Interviewer: The target is an ArsR family transcriptional regulator from Cutibacterium granulosum, and the binder is a minibinder.
Target sequence: MGKYEDQPDREAIRLVHVCRALGDPLRLEAAALLFEAGELRCGDLAKSLGVPLSTLSPHLKTLREAGVTSARKEGTTRWSSLRVDDLNARFPGLVTALVAERSDHS
Starting binder sequence, the first reference: SSIEEILEAAKKILKELESKDDDITEVAKALAKLLIEEAEFYLNSDDDDDDDSSSSSSSSISETSFEFLIKLLKKMVESSRRRRSS

In silico complex, binder last:
């Protein structure tokens, strides 16, 4: 069973940290891809974003520490997922708006 | 320039939301207040600040972040309006 990396509890998630984490084009696209897929291997996410994993890794750390994403390690594989339920509970309407804004760019 | 426009837009939206009281509106108000505070800080700080940082700062809000956040705020407000179709 995978181990989850450090992340804030639901109650500790703050809007300012979420907004700063999502205010980067790469991190925004990463979050949108995770929403669509539910969960992705970090290597596959990097491929989809067109960047090396070494470039993506600090961005995933930023997203995780803000409470936007969750990460678990299973053997040598690292998985990322969007914390949709926690974000919806803390900030009703935010995830919906995020997804709608990305769809308009498509 | 565009940060000043974003500040004014956020203030206008916050004023329009003051009469509303649903869950989504409370998040939109919080986002608008955050934008106002961060934009005022940005504008009052010398953006010529020579901290020799050309790389991202994990605690700073970049100009592209303000553009994203104001778009996100507008989308939340638009969603609220559509649900209330007259």
């Amino acid at each position: 069973m995978g181990k989850y990396e450090d992340q804030p509890d639901r109650e500790a998630i703050r809007l300012v940290h979420v907004c700063r984490a999502l205010g980067d084009p790469l991190r925004l696209e990463a979050a949108a891809l995770l929403f669509e897929a539910g969960e992705l291997r970090c290597g596959d996410l990097a491929k989809s974003l067109g960047v090396p994993l070494s470039t993506l890794s600090p961005h995933l750390k930023t997203l995780r520490e803000a409470g936007v994403t969750s990460a678990r390690k299973e053997g040598t594989t690292r998985w990322s997922s969007l914390r949709v339920d926690d974000l919806n509970a803390r900030f009703p309407g935010l995830v919906t708006a995020l997804v709608a804004e990305r769809s308009d760019h498509s | 320039s565009s940060i000043e426009e974003i500040l004014e837009a956020a203030k206008k939206i916050l004023k329009e939301l003051e009469s509303k009281d649903d869950d989504i509106t409370e998040v939109a108000k919080a986002l608008a207040k955050l934008l106002i505070e961060e934009a005022e800080f940005y504008l009052n700080s010398d953006d010529d600040d020579d901290d020799d940082s050309s790389s991202s700062s994990s605690s700073s809000i970049s100009e592209t972040s303000f553009e994203f956040l104001i778009k996100l705020l507008k989308k939340m407000v638009e969603s609220s309006r559509r649900r209330r179709s007259s």
Both the structures and the binding outcomes discussed here are computer predictions; none has been measured. The first variant carries D23P. What does the old residue do?

Designer: Asp23 is in the binder's helix 2, where it lies against the target's Pro92, in a loop. The variant scores level with the reference, which stays as it is. Pro23 still rests against Pro92. The likely reason is that this contact asks little of the side chain: losing the negative charge costs nothing noticeable in the prediction.

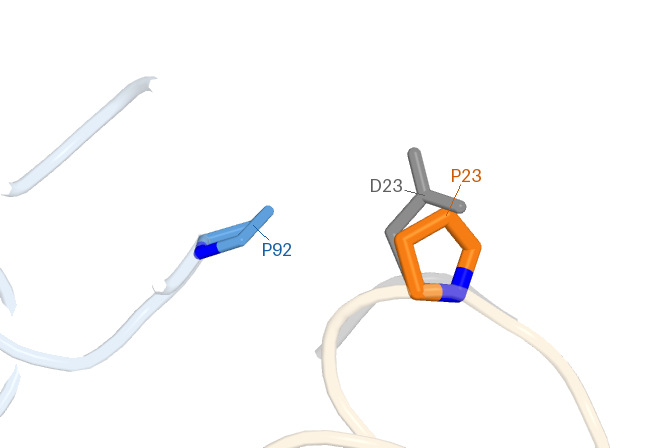
Close-up of D23P beside the target's Pro92, with the old side chain in gray, the new one in orange and the target in blue. Each close-up shows one of several predicted models, with close polar atoms joined by dashes; only those that persist from model to model count as bonds in the text.

Interviewer: Next is L72F, a larger, aromatic side chain in place of leucine. Where does Leu72 sit?

Designer: It is in the binder's helix 3, nestled against the target's Leu94, Ala97 and Leu98, a greasy patch. The variant scores far below the reference, so the mutation is dropped. Phe72 keeps only the contact with the target's Leu98, losing Leu94 and Ala97. Both residues are hydrophobic, so polarity can't explain the drop; the bulk and stiffness of the ring probably do.

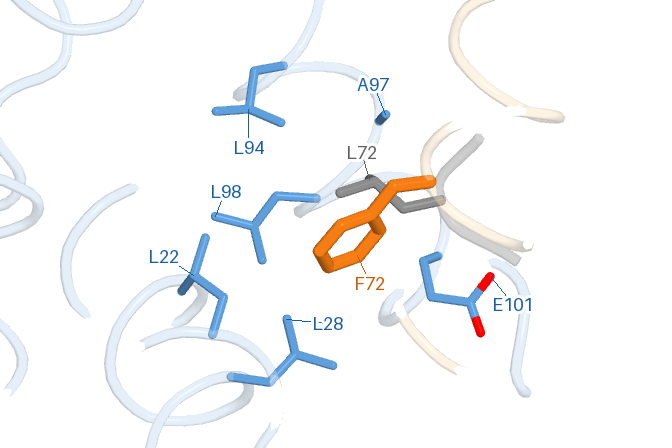
Close-up of L72F among the target's Leu22, Leu28, Leu94, Ala97, Leu98 and Glu101.

Interviewer: S62N swaps one small polar residue for a longer one. What is Ser62 near?

Designer: It is in the binder's loop before helix 3, only grazing the target's Gly23. The variant is neither a better nor a poorer predicted binder, and the reference stays put. Asn62 has the same glancing contact with Gly23. The added amide seems to find nothing new to hold, which would explain the flat result.

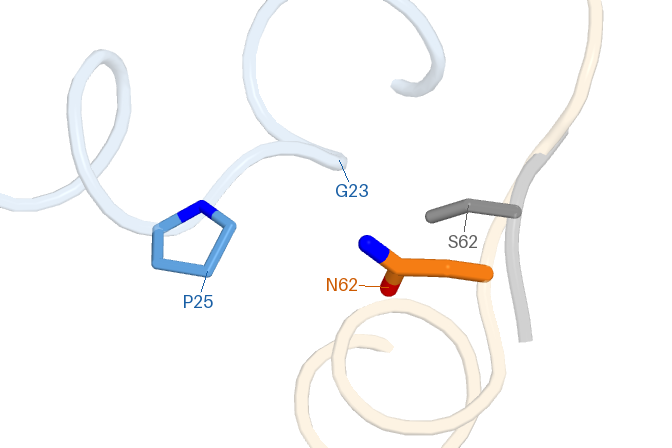
Close-up of S62N near the target's Gly23 and Pro25.

Interviewer: Back to position 72, this time with L72M. What is at stake there?

Designer: The same three contacts as before: Leu72 against the target's Leu94, Ala97 and Leu98. Here the modelled interaction is about as strong as the reference's, and leucine is retained. Met72 touches all three target residues. Methionine is hydrophobic like leucine, but unbranched and flexible, so it can plausibly fit where the rigid phenylalanine ring couldn't.

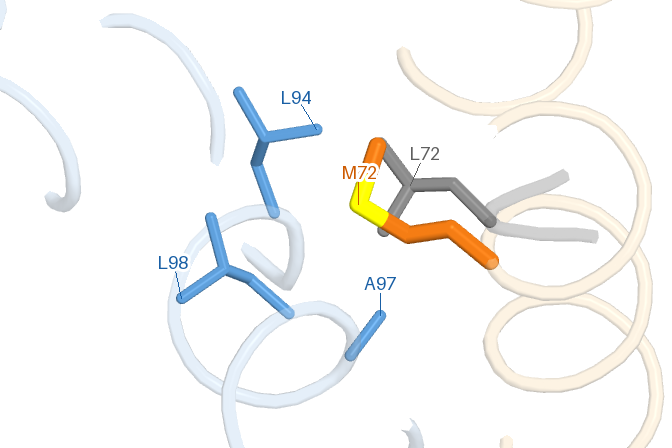
Close-up of L72M against the target's Leu94, Ala97 and Leu98.

Interviewer: L31K puts a positive charge on helix 2. What surrounds Leu31?

Designer: Leu31 lightly brushes the target's Leu15 and Cys19. The variant is a far poorer predicted binder, and the reference keeps its leucine. The model no longer settles on a dependable placement for the binder, so there are no new contacts to read. A likely cause is the charge itself: lysine would have to give up water to sit beside largely nonpolar neighbors. Light contact evidently doesn't mean the position is free to change.

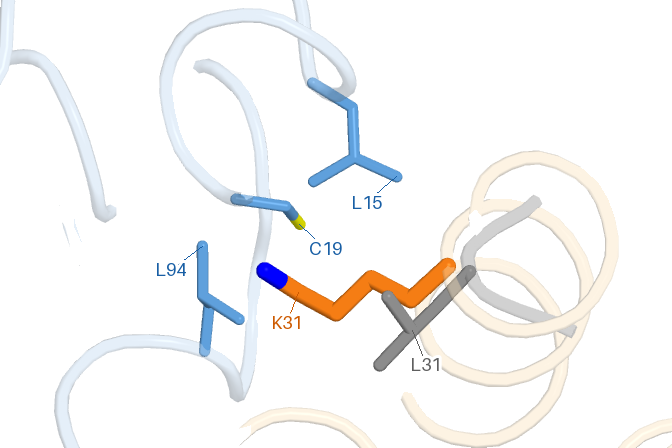
Close-up of L31K, laid onto the earlier design's pose, near the target's Leu15, Cys19 and Leu94.

Interviewer: M76S shortens a long side chain on helix 3. What does Met76 reach?

Designer: The target's Gly93, Leu94 and Ala97, where a loop meets a helix. With serine, the modelled interaction is far weaker, and the mutation isn't kept. Again, the predicted placement is too uncertain for its contacts to be trusted. Serine is both short and polar, so it probably can't replace the greasy surface that methionine offers.

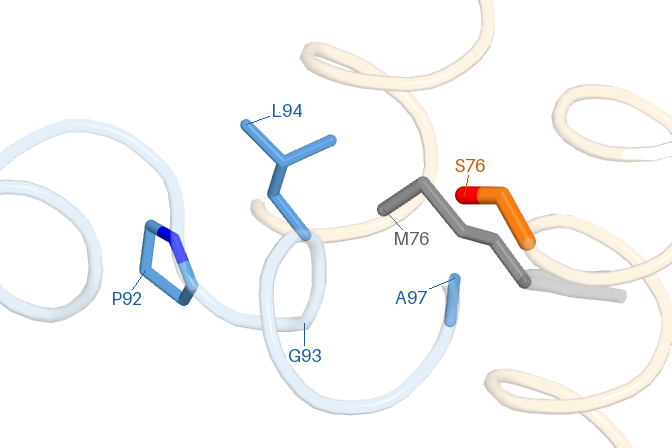
Close-up of M76S near the target's Pro92, Gly93, Leu94 and Ala97.

Interviewer: S79Q does the opposite, lengthening a side chain further along the same helix. What does Ser79 contribute?

Designer: No lasting contact with the target at all. The variant scores above the reference, and it becomes the new reference. Gln79 now rests against the target's Gly93 and Thr96, and its side chain hydrogen-bonds to the backbone of Gly93. Elsewhere, the binder's Phe68 gains a contact with the target's Glu101. The simplest reading is that a longer polar side chain can reach a backbone that serine was too short to touch.

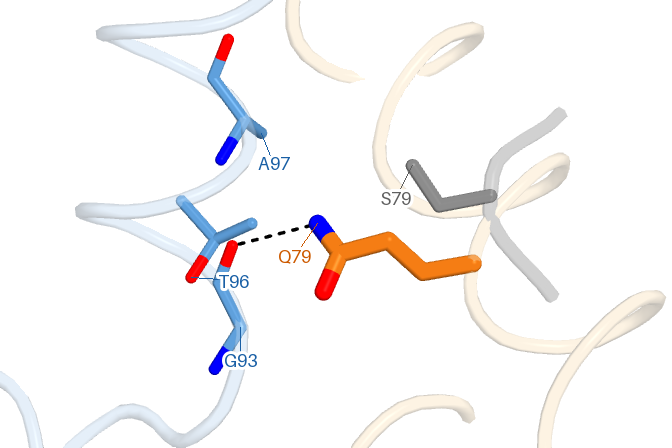
Close-up of S79Q beside the target's Gly93, Thr96 and Ala97.

Interviewer: So the reference now carries Gln79. Against it comes V27T, a change of similar size but more polar. What does Val27 touch?

Designer: Val27, in helix 2, lies against the target's Phe91. The variant scores below the reference and is set aside. Thr27 still meets Phe91 and even adds a hydrogen bond to the backbone of the target's Pro92, while the binder's Gln79 loses its packing against Gly93. An extra hydrogen bond doesn't rescue the score. Perhaps a polar group is simply a poor match for the aromatic Phe91.

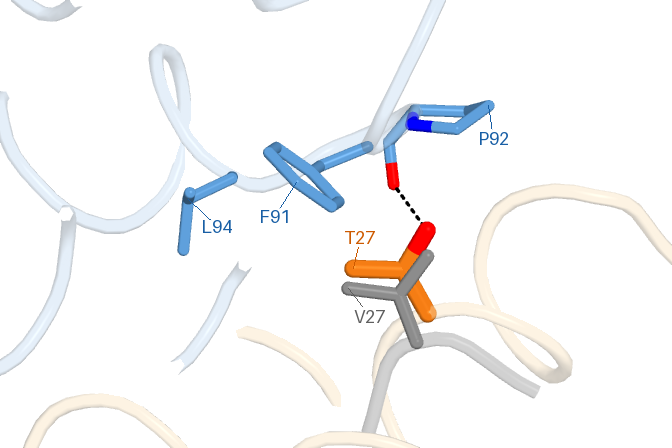
Close-up of V27T near the target's Phe91, Pro92 and Leu94.

Interviewer: I24V trims a single carbon from a neighbor on helix 2. What is Ile24 doing?

Designer: It sits against the target's Pro92. The variant comes out even with the reference, which keeps isoleucine. Val24 holds the same contact with Pro92, although the binder's Leu69 loses its touch on the target's Cys19. Valine and isoleucine are both branched and hydrophobic, so a near-identical result is unsurprising.

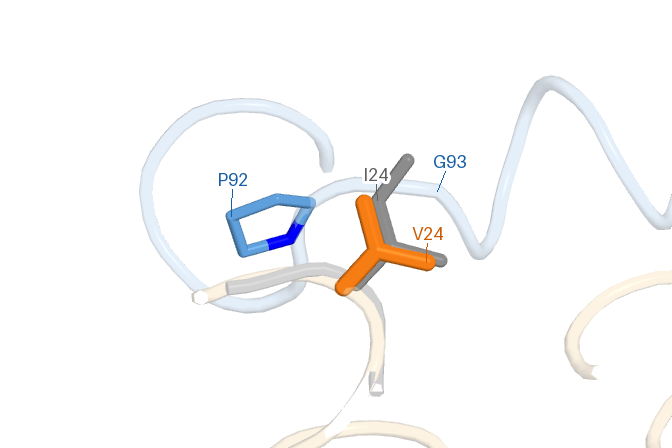
Close-up of I24V beside the target's Pro92 and Gly93.

Interviewer: Position 76 returns with M76V, which stays hydrophobic but is shorter. What are the contacts beforehand?

Designer: Met76 still covers the target's Gly93, Leu94 and Ala97. With valine, the variant is a poorer predicted binder, though the drop is smaller than with serine, and methionine stays. Val76 keeps Leu94 and Ala97 but not Gly93, and the binder's Gln79 loses both its hydrogen bond and its packing at Gly93. Greasiness alone seems not to be enough here; length probably matters too.

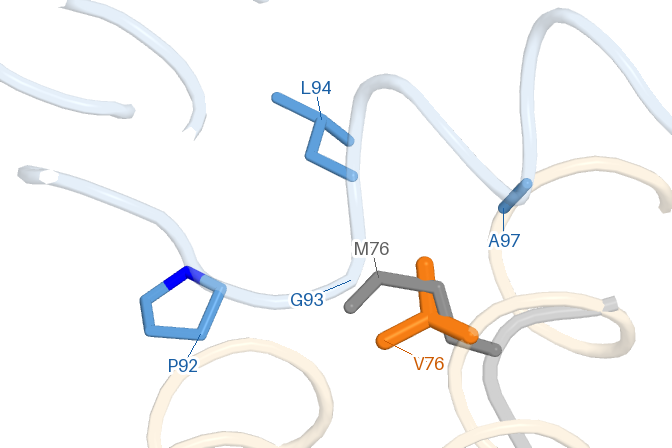
Close-up of M76V near the target's Pro92, Gly93, Leu94 and Ala97.

Interviewer: V27M tries a longer hydrophobic side chain at position 27. What is there to gain or lose?

Designer: The contact in question is Val27 against the target's Phe91. The modelled interaction becomes far weaker, so valine remains. No trustworthy placement emerges, and the new contacts can't be described. Since methionine is nonpolar, polarity isn't the issue; its extra length may be too much for the space valine occupies.

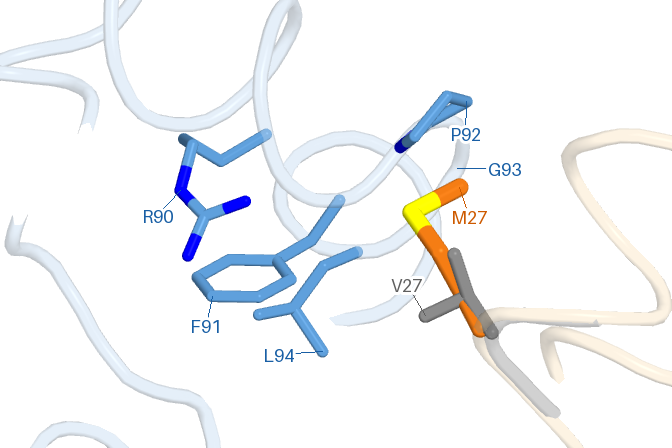
Close-up of V27M, laid onto the earlier design's pose, near the target's Arg90, Phe91, Pro92, Gly93 and Leu94.

Interviewer: S60E places a negative charge in the binder's loop. Is there anything for it to meet?

Designer: Ser60 just grazes the target's Arg20, which is positively charged. Even so, the variant merely matches the reference, and the mutation isn't carried forward. Glu60 makes no lasting contact with the target. Opposite charges nearby aren't enough if the pair never settles together, which is probably why nothing changes.

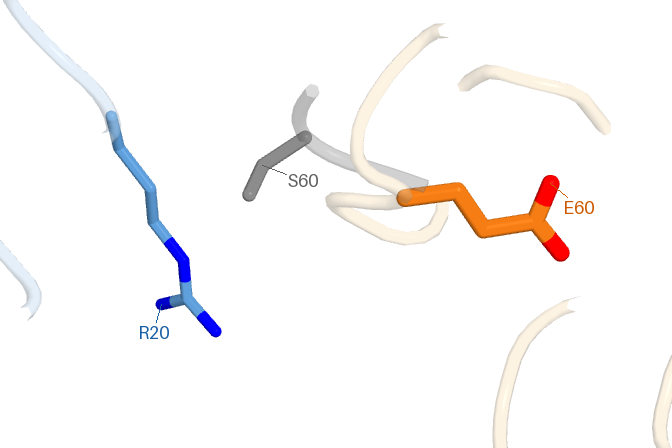
Close-up of S60E near the target's Arg20.

Interviewer: In the same loop, I61F exchanges a branched aliphatic residue for an aromatic one. What does Ile61 touch?

Designer: Also the target's Arg20, which it lies against. The variant is a better predicted binder, and it becomes the reference. Phe61 rests on both Cys19 and Arg20 of the target. There are trades elsewhere: the binder's Glu38 loses its salt bridge with Arg20, Ser65 loses its packing on Gly23, and Phe68 exchanges Glu101 for Gly23. The broad, flat ring plausibly covers more of this surface than isoleucine did, and that may outweigh the lost salt bridge.

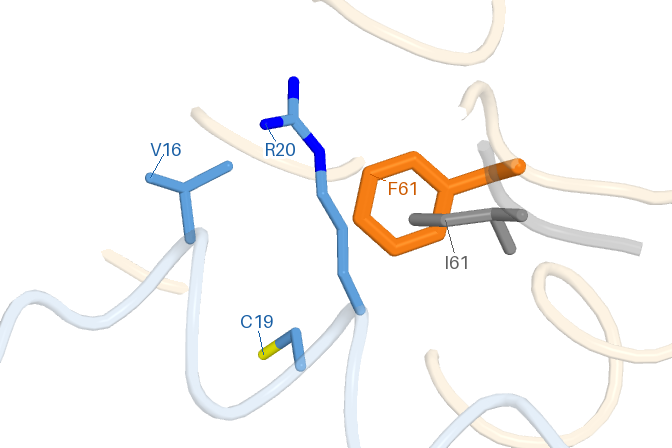
Close-up of I61F against the target's Val16, Cys19 and Arg20.

Interviewer: With Phe61 now in the reference, I24V is tried again. Has the starting contact changed?

Designer: No, Ile24 still leans on the target's Pro92. The two designs score about the same, and isoleucine stays. Val24 touches Pro92 and also Gly93 this time, without any visible benefit. As before, the two side chains are probably too alike to separate.

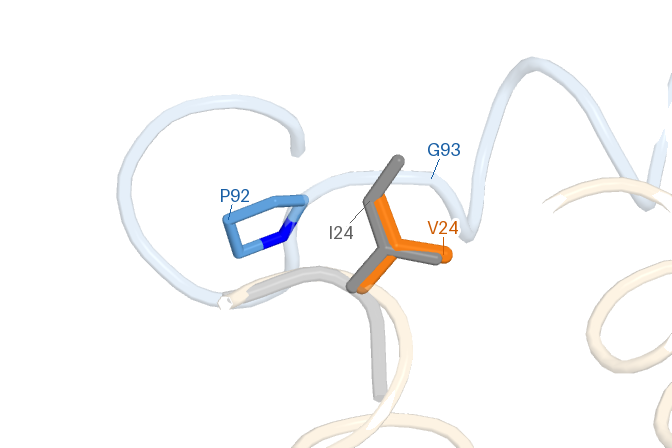
Close-up of I24V in the updated reference, beside the target's Pro92 and Gly93.

Interviewer: K71N removes a positive charge from helix 3. What does Lys71 face?

Designer: The target's Glu101, which is negatively charged. The variant holds level with the reference, and lysine is kept. Asn71 still lies against Glu101. The reference shows contact here but no salt bridge, so there may be little charge attraction to lose.

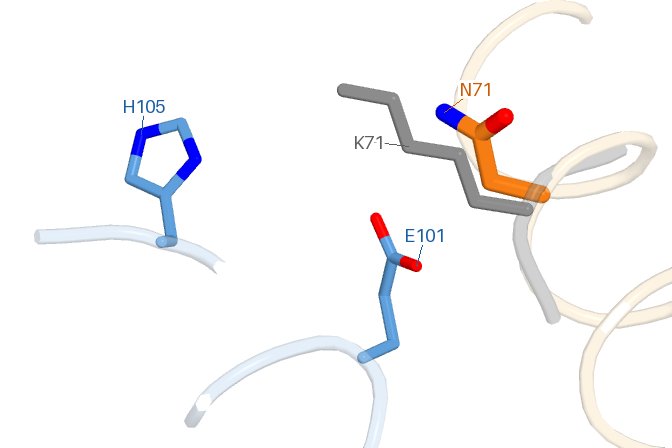
Close-up of K71N near the target's Glu101 and His105.

Interviewer: K75N takes away another lysine, one helical turn along. Is this one more engaged?

Designer: Yes. Lys75 lies along the target's Ala97, Ala100 and Glu101 and forms a salt bridge with Asp104. Nevertheless, the prediction barely distinguishes the variant from the reference, which stays unchanged. Asn75 gives up the salt bridge and touches only Ala97, adding a hydrogen bond to that residue's backbone. The new bond may offset what is lost, but the contacts can't prove it.

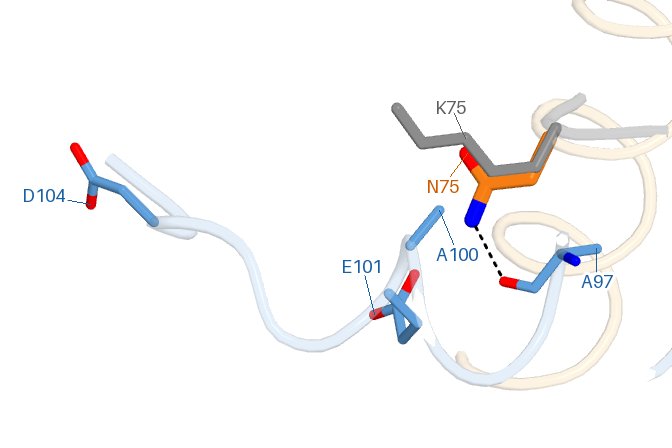
Close-up of K75N near the target's Ala97, Ala100, Glu101 and Asp104.

Interviewer: F68I replaces an aromatic residue on helix 3 with a smaller aliphatic one. What does Phe68 hold on to?

Designer: The target's Leu22, Gly23, Leu28 and Leu98. The variant scores above the reference and takes its place. Ile68 keeps Gly23 and Leu28, gives up Leu22 and Leu98, and gains Asp24 and Pro25. The surroundings shift too: the binder's Thr64 meets Pro25, Ser65 regains Gly23, and Leu72 trades Leu94 for Glu101, while Val27 loses Pro92 and Leu34 loses Leu15. A smaller side chain may let the helix settle differently here, though the contacts alone don't settle why the score rises.

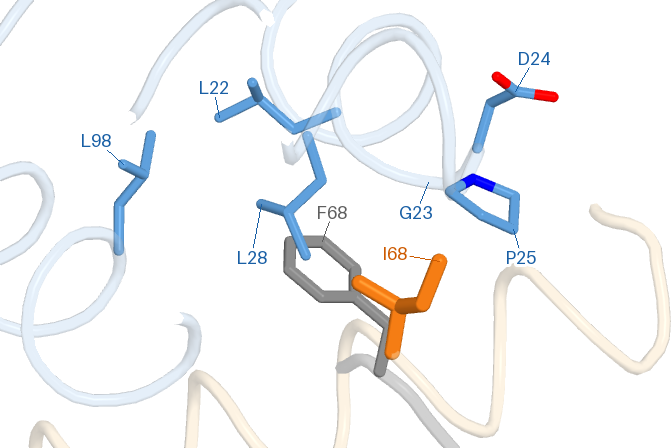
Close-up of F68I among the target's Leu22, Gly23, Asp24, Pro25, Leu28 and Leu98.

Interviewer: S58G alters the binder's loop, against a reference that now has Ile68. Does Ser58 reach the target?

Designer: It has no lasting contact with it. The variant's score is essentially unchanged, and serine stays. Gly58 doesn't touch the target either, so a flat result is what one would expect.

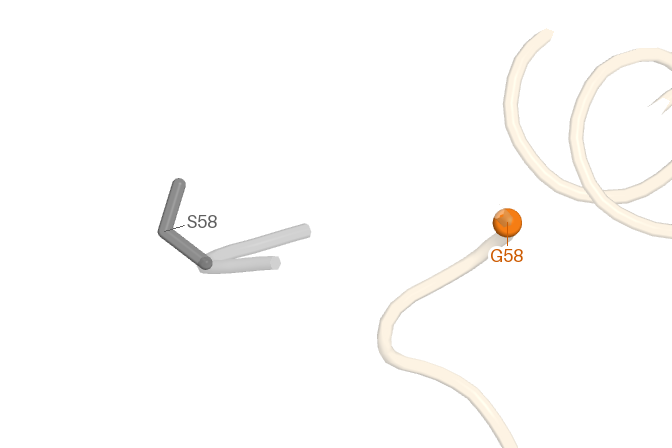
Close-up of S58G, the old binder laid onto the new pose, with no target residue close enough to be drawn.

Interviewer: K71R returns to position 71, keeping the positive charge. What is the contact beforehand?

Designer: Lys71 lies against the target's Glu101, as it did earlier. The modelled interaction is neither clearly stronger nor clearly weaker, so the reference keeps lysine. Arg71 stays against Glu101 and adds a salt bridge with it. That gain doesn't show in the score, perhaps because a charge pair that stays exposed to water is worth little.

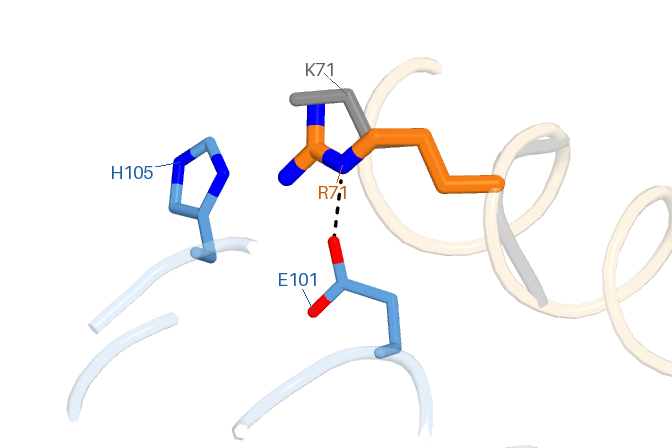
Close-up of K71R near the target's Glu101 and His105.

Interviewer: Which design stands as the overall best, then?

Designer: The one carrying S79Q, I61F and F68I together. It scores far above the starting design, and its predicted interface is a confident one.
Final binder sequence: SSIEEILEAAKKILKELESKDDDITEVAKALAKLLIEEAEFYLNSDDDDDDDSSSSSSSSFSETSFEILIKLLKKMVEQSRRRRSS

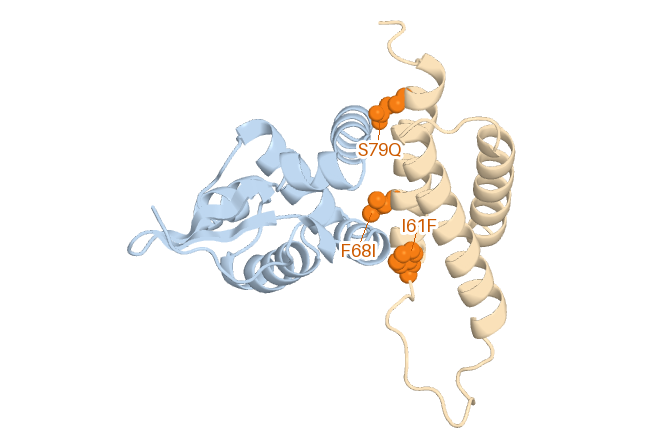
The whole final complex, with the target in pale blue, the binder in pale orange and the side chains that differ from the start as orange spheres.

Interviewer: What does this target want from a binder?

Designer: Above all, the predictions favor well-fitted hydrophobic side chains on two helices. On helix 3, position 72 accepts leucine or methionine against the target's Ala97 and Leu98, but not phenylalanine. Position 76 favors methionine near Gly93 and Leu94: valine is poorer, and serine far poorer. On helix 2, position 27 favors valine beside Phe91, with threonine and the longer methionine both losing out. Position 31 favors leucine over lysine.

Bigger isn't uniformly better. Position 61 favors phenylalanine over isoleucine near the target's Cys19 and Arg20, whereas position 68 favors isoleucine over phenylalanine near Gly23 and Pro25. At position 79, a side chain long and polar enough to hydrogen-bond to the backbone of Gly93 is favored over serine.

Other positions are forgiving in the changes tried: 23 and 24 by Pro92, 71 and 75 near the acidic Glu101 and Asp104, and 58, 60 and 62 in the loop. Salt bridges at the edge seem to count for little here, whether gained at 71 or lost at 75. The binder's Leu34, Ser65 and Leu69 also touch the target, but no mutation tests them, so their importance remains open.

What to avoid, as far as the predictions go, is a charge at position 31, a short or polar residue at 76, a stiff ring at 72, and added length or polarity at 27.